Tuning a nanobody against a bacterial multi-ubiquitin domain-containing protein

Target sequence: MEREKDQQHDDHGKENVTITIDDNPWTVHRGHHTVAELKTLAGVPLAYDLDRVIDGKFEPLPDDGGVTIKGGEIFISHVKDGSSS

Starting nanobody: QVQLVESGGGLVQTGDSLRLSCAASGRSLTDYITGWFRQAPGKERELVAAITGKLGFAYYADFAKGRFTISRDNAKNMLYLRMSSLKPEDTAVYYCAARKDGSLARGSGEYDYWGQGTQVTVSS

Predicted starting complex, target first:
């Protein structure tokens, strides 16, 4: 019985899906991504908040959290409310 | 760049509904984060609701959820705020505003273009 090593070859079995961040489409791998990775991908400063849009509602994501991407997710960033008006 | 002109304010009674309109010219509203702010006497200007540029998702302040609806007509380049179940504490000057940056922002200092405002007065 042959034990299979992790497959790290770039042409093997990739699942790429499209998500939206701040009205722009991005192609990412299906599966787990950190909130920080999504911010970096979209050029969103790490200091901003990132929300997921679910059923028209903004659901806050913890800065140190993650999300499992299946395709079609919509994210909107927010400037943090720590500045004076 | 974009010019914004509010209308539809007035004197109403507690419990009434009112729709505010914001006519935009010069640029399409879909190029901006757009929204409504309000300012009561002696208070800071506060966000009521905002709508994202291309996809049109609405964000609401907590006091507005369930009572106010922001909407946009891209063909007419118009932004609307439908206000229902109005209360005396909703009395304020209401402003239409636009932000060039693609990130939502709640602070008035983050918005680039402003209308002149329209007064809404809710009597008890």
């Amino acid at each position: 019985m042959e034990r299979e090593k992790d497959q790290q070859h770039d042409d093997h079995g990739k699942e790429n899906v499209t998500i939206t961040i701040d009205d722009n489409p991005w192609t990412v791998h299906r599966g787990h991504h950190t909130v920080a990775e999504l911010k970096t991908l979209a050029g969103v400063p790490l200091a901003y908040d990132l929300d997921r849009v679910i059923d028209g509602k903004f659901e806050p994501l913890p800065d140190d959290g993650g999300v499992t991407i299946k395709g079609g997710e919509i994210f909107i960033s927010h400037v943090k409310d720590g500045s004076s008006s | 760049q974009v010019q914004l002109v509010e209308s539809g304010g007035g004197l109403v009674q507690t419990g009434d509904s009112l729709r505010l309109s914001c006519a935009a010219s010069g640029r399409s509203l879909t190029d901006y984060i757009t929204g409504w702010f309000r300012q009561a006497p002696g208070k800071e200007r506060e966000l009521v609701a905002a709508i994202t540029g291309k996809l049109g998702f609405a964000y609401y302040a907590d006091f507005a959820k369930g009572r106010f609806t922001i909407s946009r007509d891209n063909a007419k380049n118009m932004l609307y705020l439908r206000m229902s179940s109005l209360k005396p504490e909703d009395t304020a000057v209401y402003y239409c505003a636009a932000r060039k940056d693609g990130s939502l922002a709640r602070g008035s200092g983050e918005y680039d273009y402003w209308g002149q405002g329209t007064q809404v007065t809710v009597s008890s």

The site spans target strand residues, including V53, F58, I74 and I76 to H78, and loop residues such as D23, Y48 and V79. The binder's CDR2 loop hydrogen-bonds to D23 through its backbone and covers a hydrophobic patch, while CDR3 runs alongside target S77 to V79. Numbering is sequential along each chain, rather than by an antibody scheme.

All structures and outcomes here are computed from models of the interface, and none is measured. Each candidate makes one change to the best design so far, the incumbent.

The first candidate is R99S, replacing a CDR3 arginine that only grazes target V79. It comes out far behind in the prediction, with no reliable binding pose. So light a contact cannot explain the loss; the arginine may instead support the loop's shape.

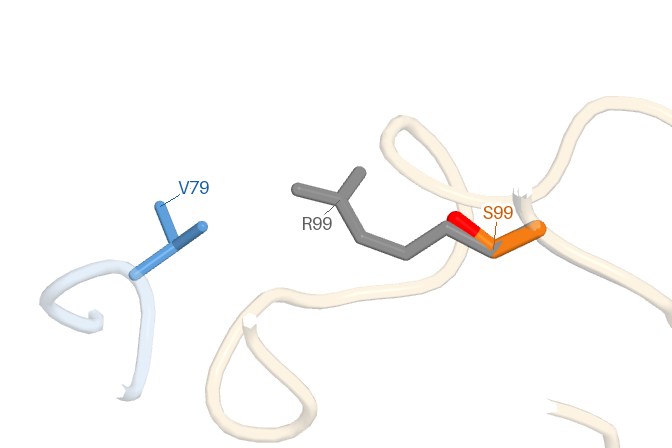
R99S laid onto the earlier design's pose near target V79, with the old side chain gray, the new one orange and the target's residues blue. Here and below, any dashes link polar atoms that lie close in one sampled model; only those that persist from model to model count as bonds in the text.

S103K changes a CDR3 serine that rests against target Y48 and S77 and hydrogen-bonds to the latter. Binding is predicted to worsen, and the pose becomes uncertain. A long, charged lysine probably cannot fit the serine's niche.

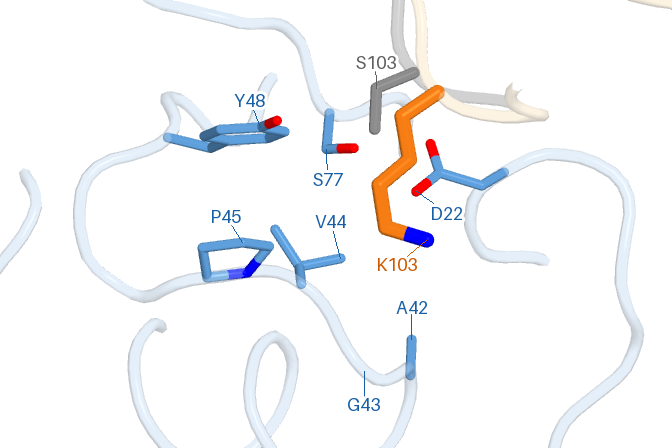
S103K with target D22, P45, Y48 and S77.

G109F puts an aromatic ring at a CDR3 position with no consistent target contact. The prediction is essentially unchanged. The phenylalanine finds no steady partner either, and although binder K54 gains a hydrogen bond to target N24, the starting design remains the incumbent.

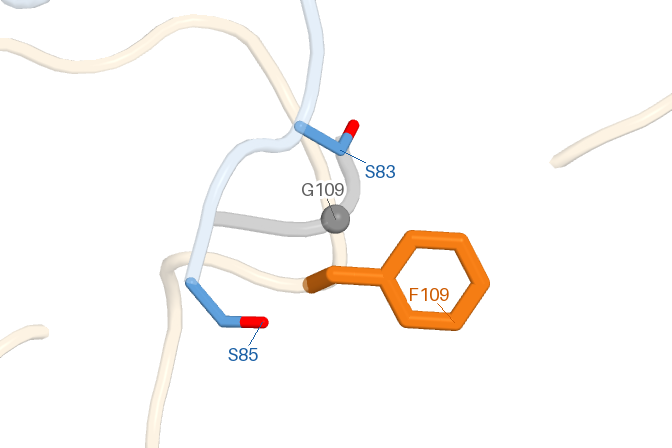
G109F with target S83 and S85.

In CDR2, K54R swaps a lysine that lies against target D23 and bonds to it through the backbone. The candidate comes out level. Arginine keeps the same contacts and positive charge, so either residue seems to serve.

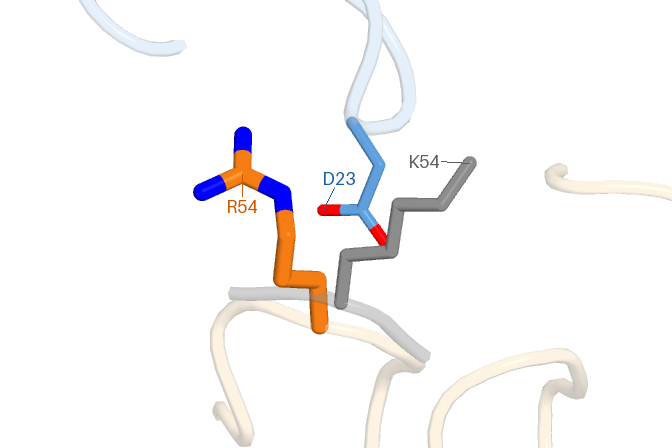
K54R with target D23.

R99F offers a bulky ring in place of the arginine that skims target V79. This is predicted to diminish binding sharply, and no dependable pose emerges. Bulk alone appears unable to replace arginine, whose charge or hydrogen bonding may matter.

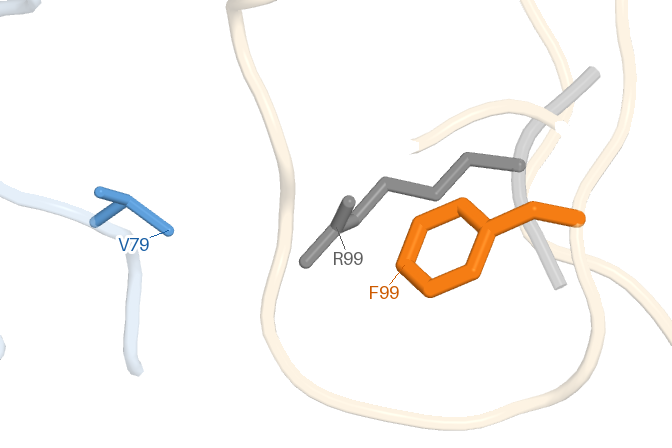
R99F with target V79.

A58Y enlarges a CDR2 alanine that brushes target G56 and F58. The candidate is predicted to bind worse. Tyrosine only skims F58, so its size buys no real packing, though the contacts do not reveal why it does harm.

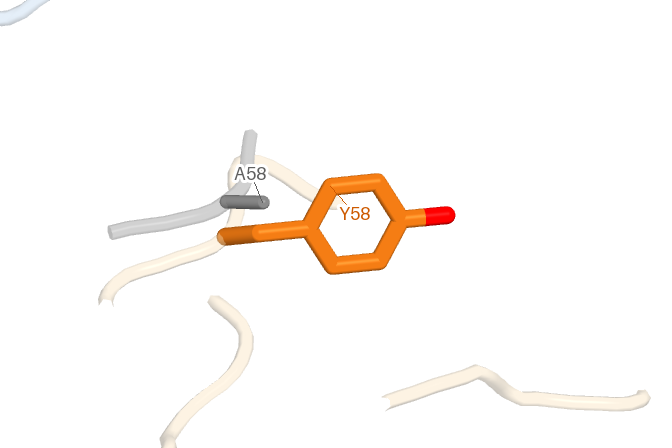
A58Y, with no target residue close enough to be drawn.

D101N neutralizes a CDR3 aspartate that has no steady contact with the target. It comes out ahead in the prediction and becomes the incumbent. The asparagine hydrogen-bonds to target D23, and binder K54 gains a bond to target N24. Neighboring aspartates repel, so a neutral amide plausibly suits this spot better.

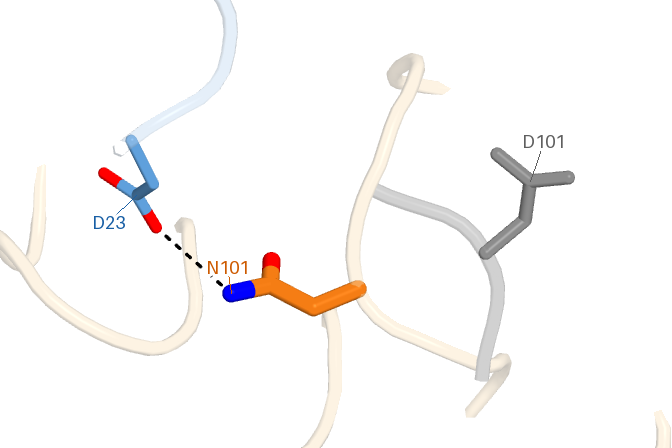
D101N with target D23.

S103I trades the serine, with its hydrogen bond to target S77 and contact with Y48, for a branched hydrocarbon. Predicted binding falls steeply, leaving no trustworthy pose. Isoleucine is larger and has no hydroxyl, and either difference could be responsible.

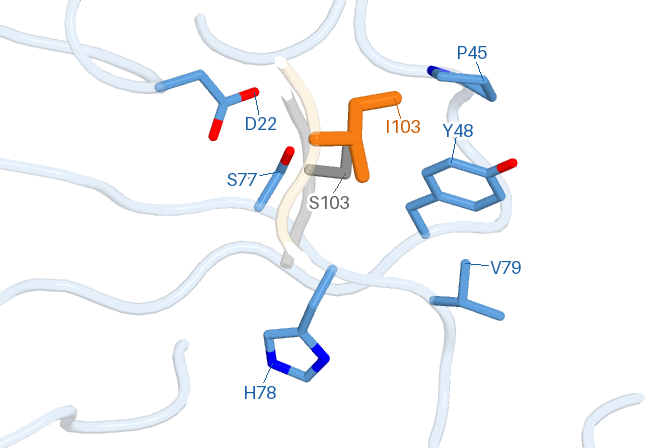
S103I with target D22, P45, Y48, S77, H78 and V79.

F57A removes a CDR2 ring that sits against target I74. The prediction hardly moves, so the incumbent stays. Alanine just reaches target F58, binder E110 settles against target V79, and binder N101 loses its bond to target D23. The ring looks dispensable, although the new CDR3 contact may compensate.

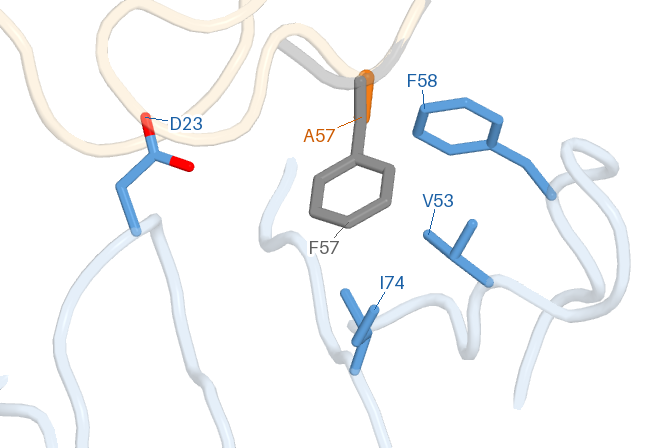
F57A with target D23, V53, F58 and I74.

G53A adds a methyl group to a CDR2 glycine whose backbone bonds to target D23. The result is a predicted tie. That bond survives, while gains elsewhere, including binder T52 against target I76, may offset the lost hydrogen bonds from binder K54 to target N24 and binder N101 to target D23.

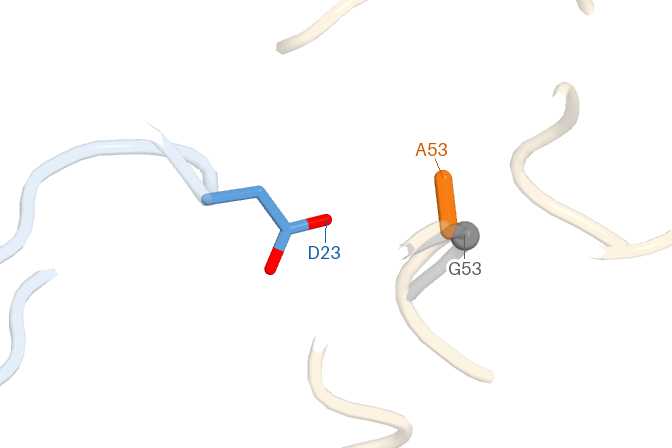
G53A with target D23.

S103N puts an amide in place of the hydroxyl beside target Y48 and S77. The candidate is predicted to bind far worse and has no convincing pose. Asparagine can form hydrogen bonds, so polarity alone seems insufficient; size and geometry probably count too.

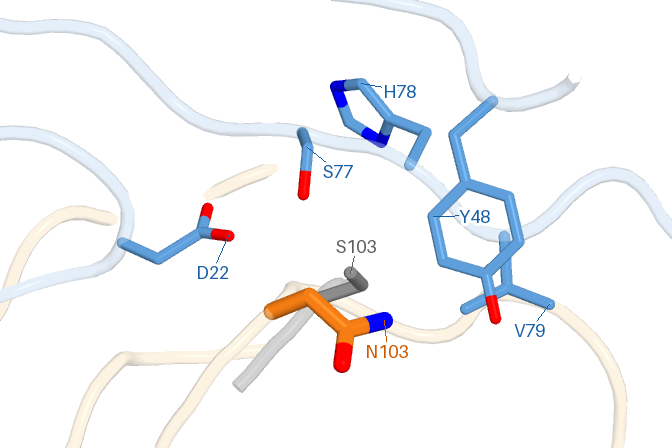
S103N with target D22, Y48, S77, H78 and V79.

N101S shortens the asparagine that hydrogen-bonds to target D23. Predicted binding holds steady, and asparagine is retained. Serine bonds to D23 as well, while binder T52 gains contact with target I76 and binder K54 lets go of target N24. Being neutral and polar may be enough here.

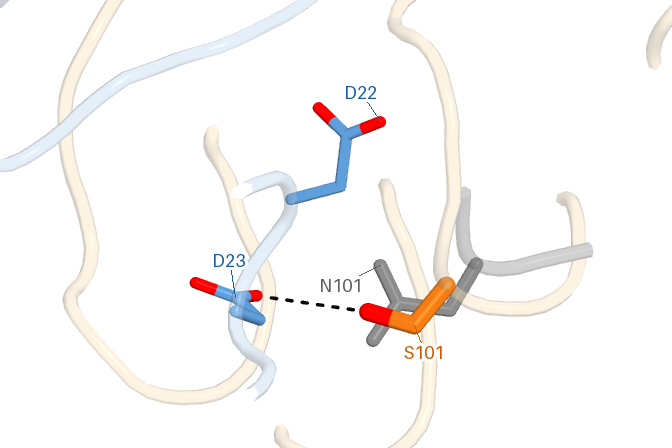
N101S with target D22 and D23.

A58L places a larger aliphatic group where alanine lightly meets target G56 and F58. It comes out behind in the prediction. Leucine makes only glancing contact with F58, and binder N101 loses its bond to target D23. Together with the tyrosine result, this suggests that bulk here disturbs the binder's fit.

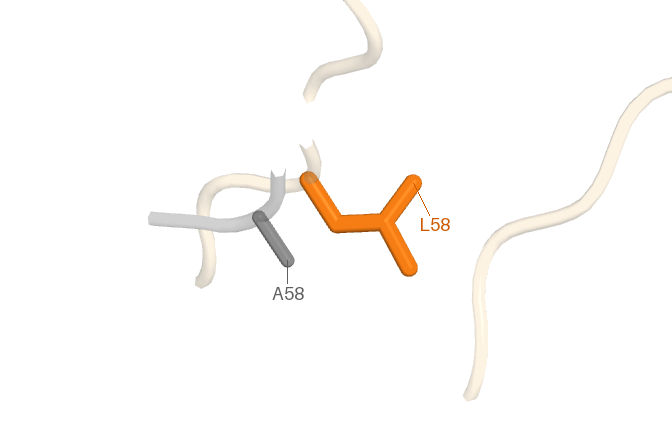
A58L, with no target residue close enough to be drawn.

Y59E replaces a CDR2 tyrosine lying against target F58 and H78. The change is predicted to boost binding and joins D101N in the incumbent. Glutamate still leans on F58 and now hydrogen-bonds to H78, although binder K54 loses its bond to target N24. The carboxylate likely makes a better partner for the histidine than the ring does.

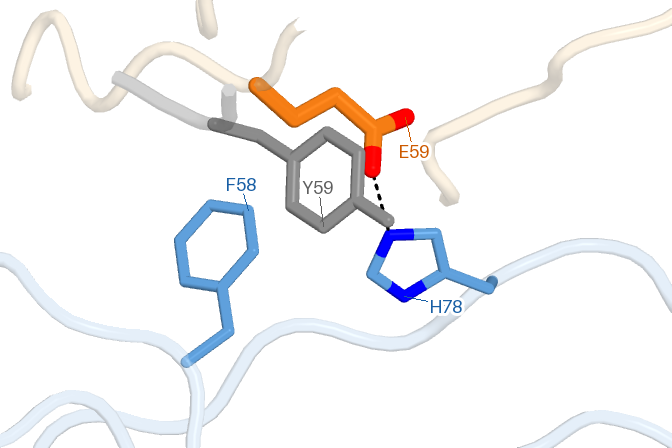
Y59E with target F58 and H78.

S103L changes the serine again, which now touches target H78 as well as Y48 and S77. The candidate lands far behind in the prediction, without a credible pose. Like isoleucine, leucine probably crowds the site, and its side chain cannot bond to S77.

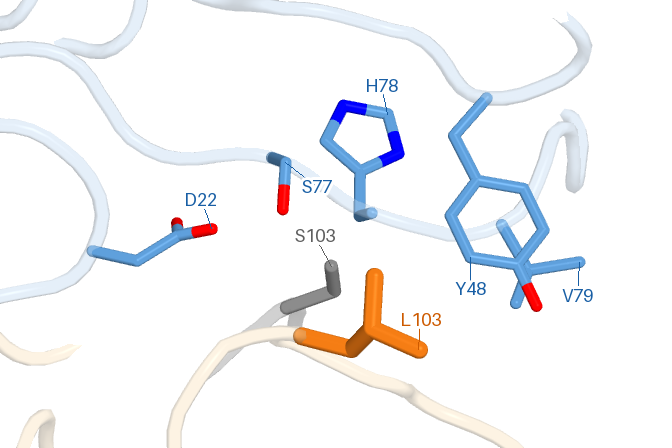
S103L with target D22, Y48, S77, H78 and V79.

S103T adds just a methyl group to that serine, nestled among target Y48, S77 and H78. It is predicted to bind worse. Threonine keeps the bond to S77 and even adds contact with target V79, so more contact need not mean a better fit. The niche may be too tight for a branch.

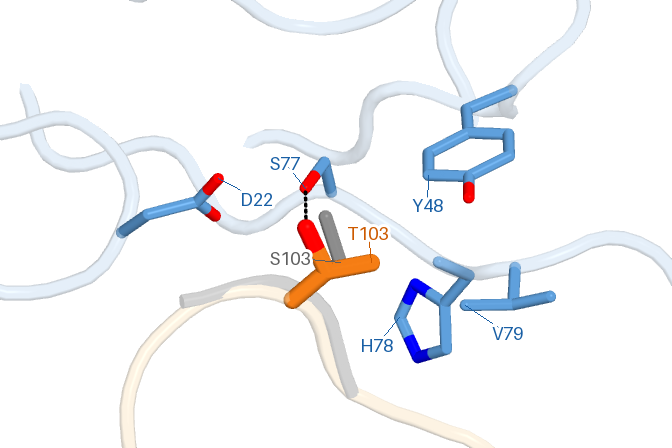
S103T with target D22, Y48, S77, H78 and V79.

R99S returns on the updated incumbent, where the arginine still only grazes target V79. Predicted binding again drops heavily. Serine has no steady target contact, and both the packing of binder L55 and the hydrogen bond of binder N101 at target D23 disappear. These indirect losses fit a role for arginine in organizing the loops.

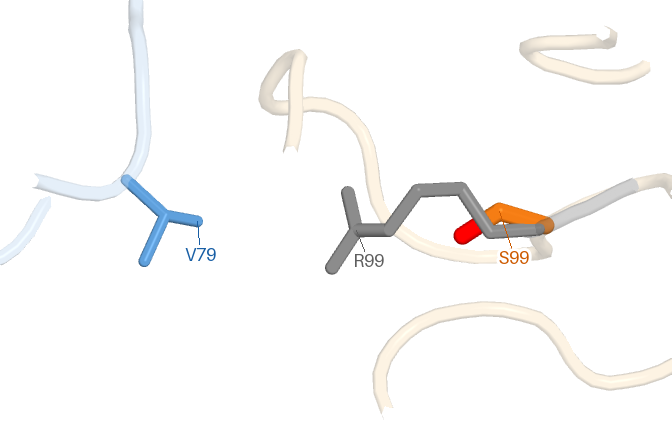
R99S with target V79.

F57L exchanges the CDR2 ring, now resting on target V53, F58 and I74, for an aliphatic side chain. It comes out ahead in the prediction and is kept. Leucine stays against V53 and F58 but gives up I74, and binder N101 loses its bond to target D23. The contacts do not explain the gain. Since alanine ties with phenylalanine in an earlier background, a medium-sized hydrophobic group may simply fit best.

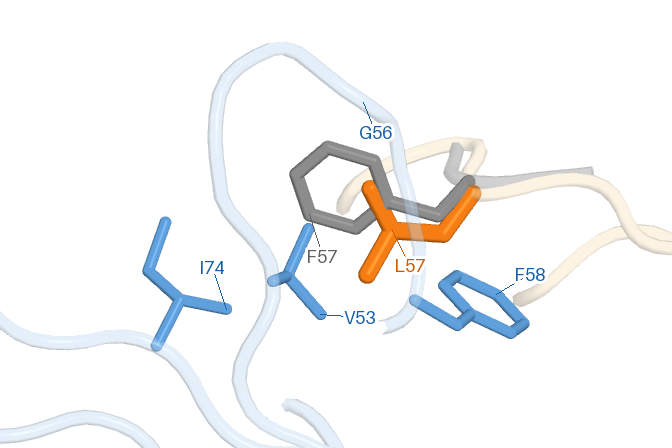
F57L with target V53, G56, F58 and I74.

The best design overall combines D101N, Y59E and F57L. It is predicted to bind far better than the starting nanobody, with a confidently modelled interface.

Final nanobody: QVQLVESGGGLVQTGDSLRLSCAASGRSLTDYITGWFRQAPGKERELVAAITGKLGLAEYADFAKGRFTISRDNAKNMLYLRMSSLKPEDTAVYYCAARKNGSLARGSGEYDYWGQGTQVTVSS

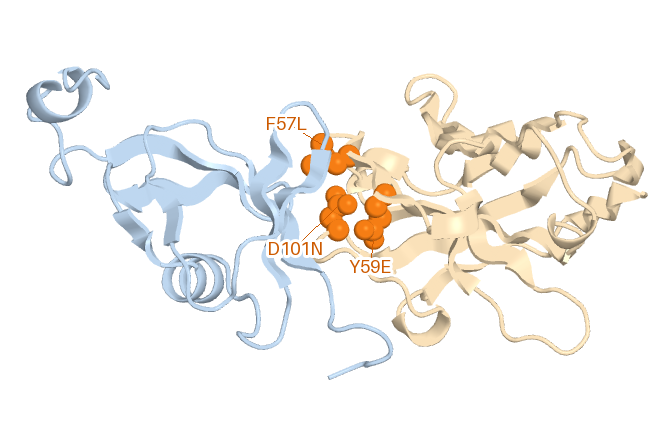
The whole final complex, with the target pale blue, the binder pale orange and the side chains that differ from the start as orange spheres.

For this target, the predictions favor a binder that grips with both CDR2 and CDR3. In CDR2, the backbone of G53 to L55 hydrogen-bonds to target D23, with alanine tolerated at 53 and arginine at 54. Leucine at binder position 57 suits target V53 and F58, and glutamate at 59 pairs with target H78.

In CDR3, serine is favored at 103, where it bonds to target S77, over every larger residue tried. Binder L104 lies against target F58, I76 and H78 and makes backbone hydrogen bonds with S77 and V79. Binder A105 and E110 cover target V79, and binder R106 forms a salt bridge with target D81, though these positions and L104 are untested by substitution. Position 101 does best with a neutral polar residue, and because its hydrogen bond is absent from the final model, shedding the negative charge near target D23 is probably what helps.

The predictions argue against enlarging binder S103 or A58, placing aspartate at 101, or replacing R99, which matters far more than its faint contact with the target suggests.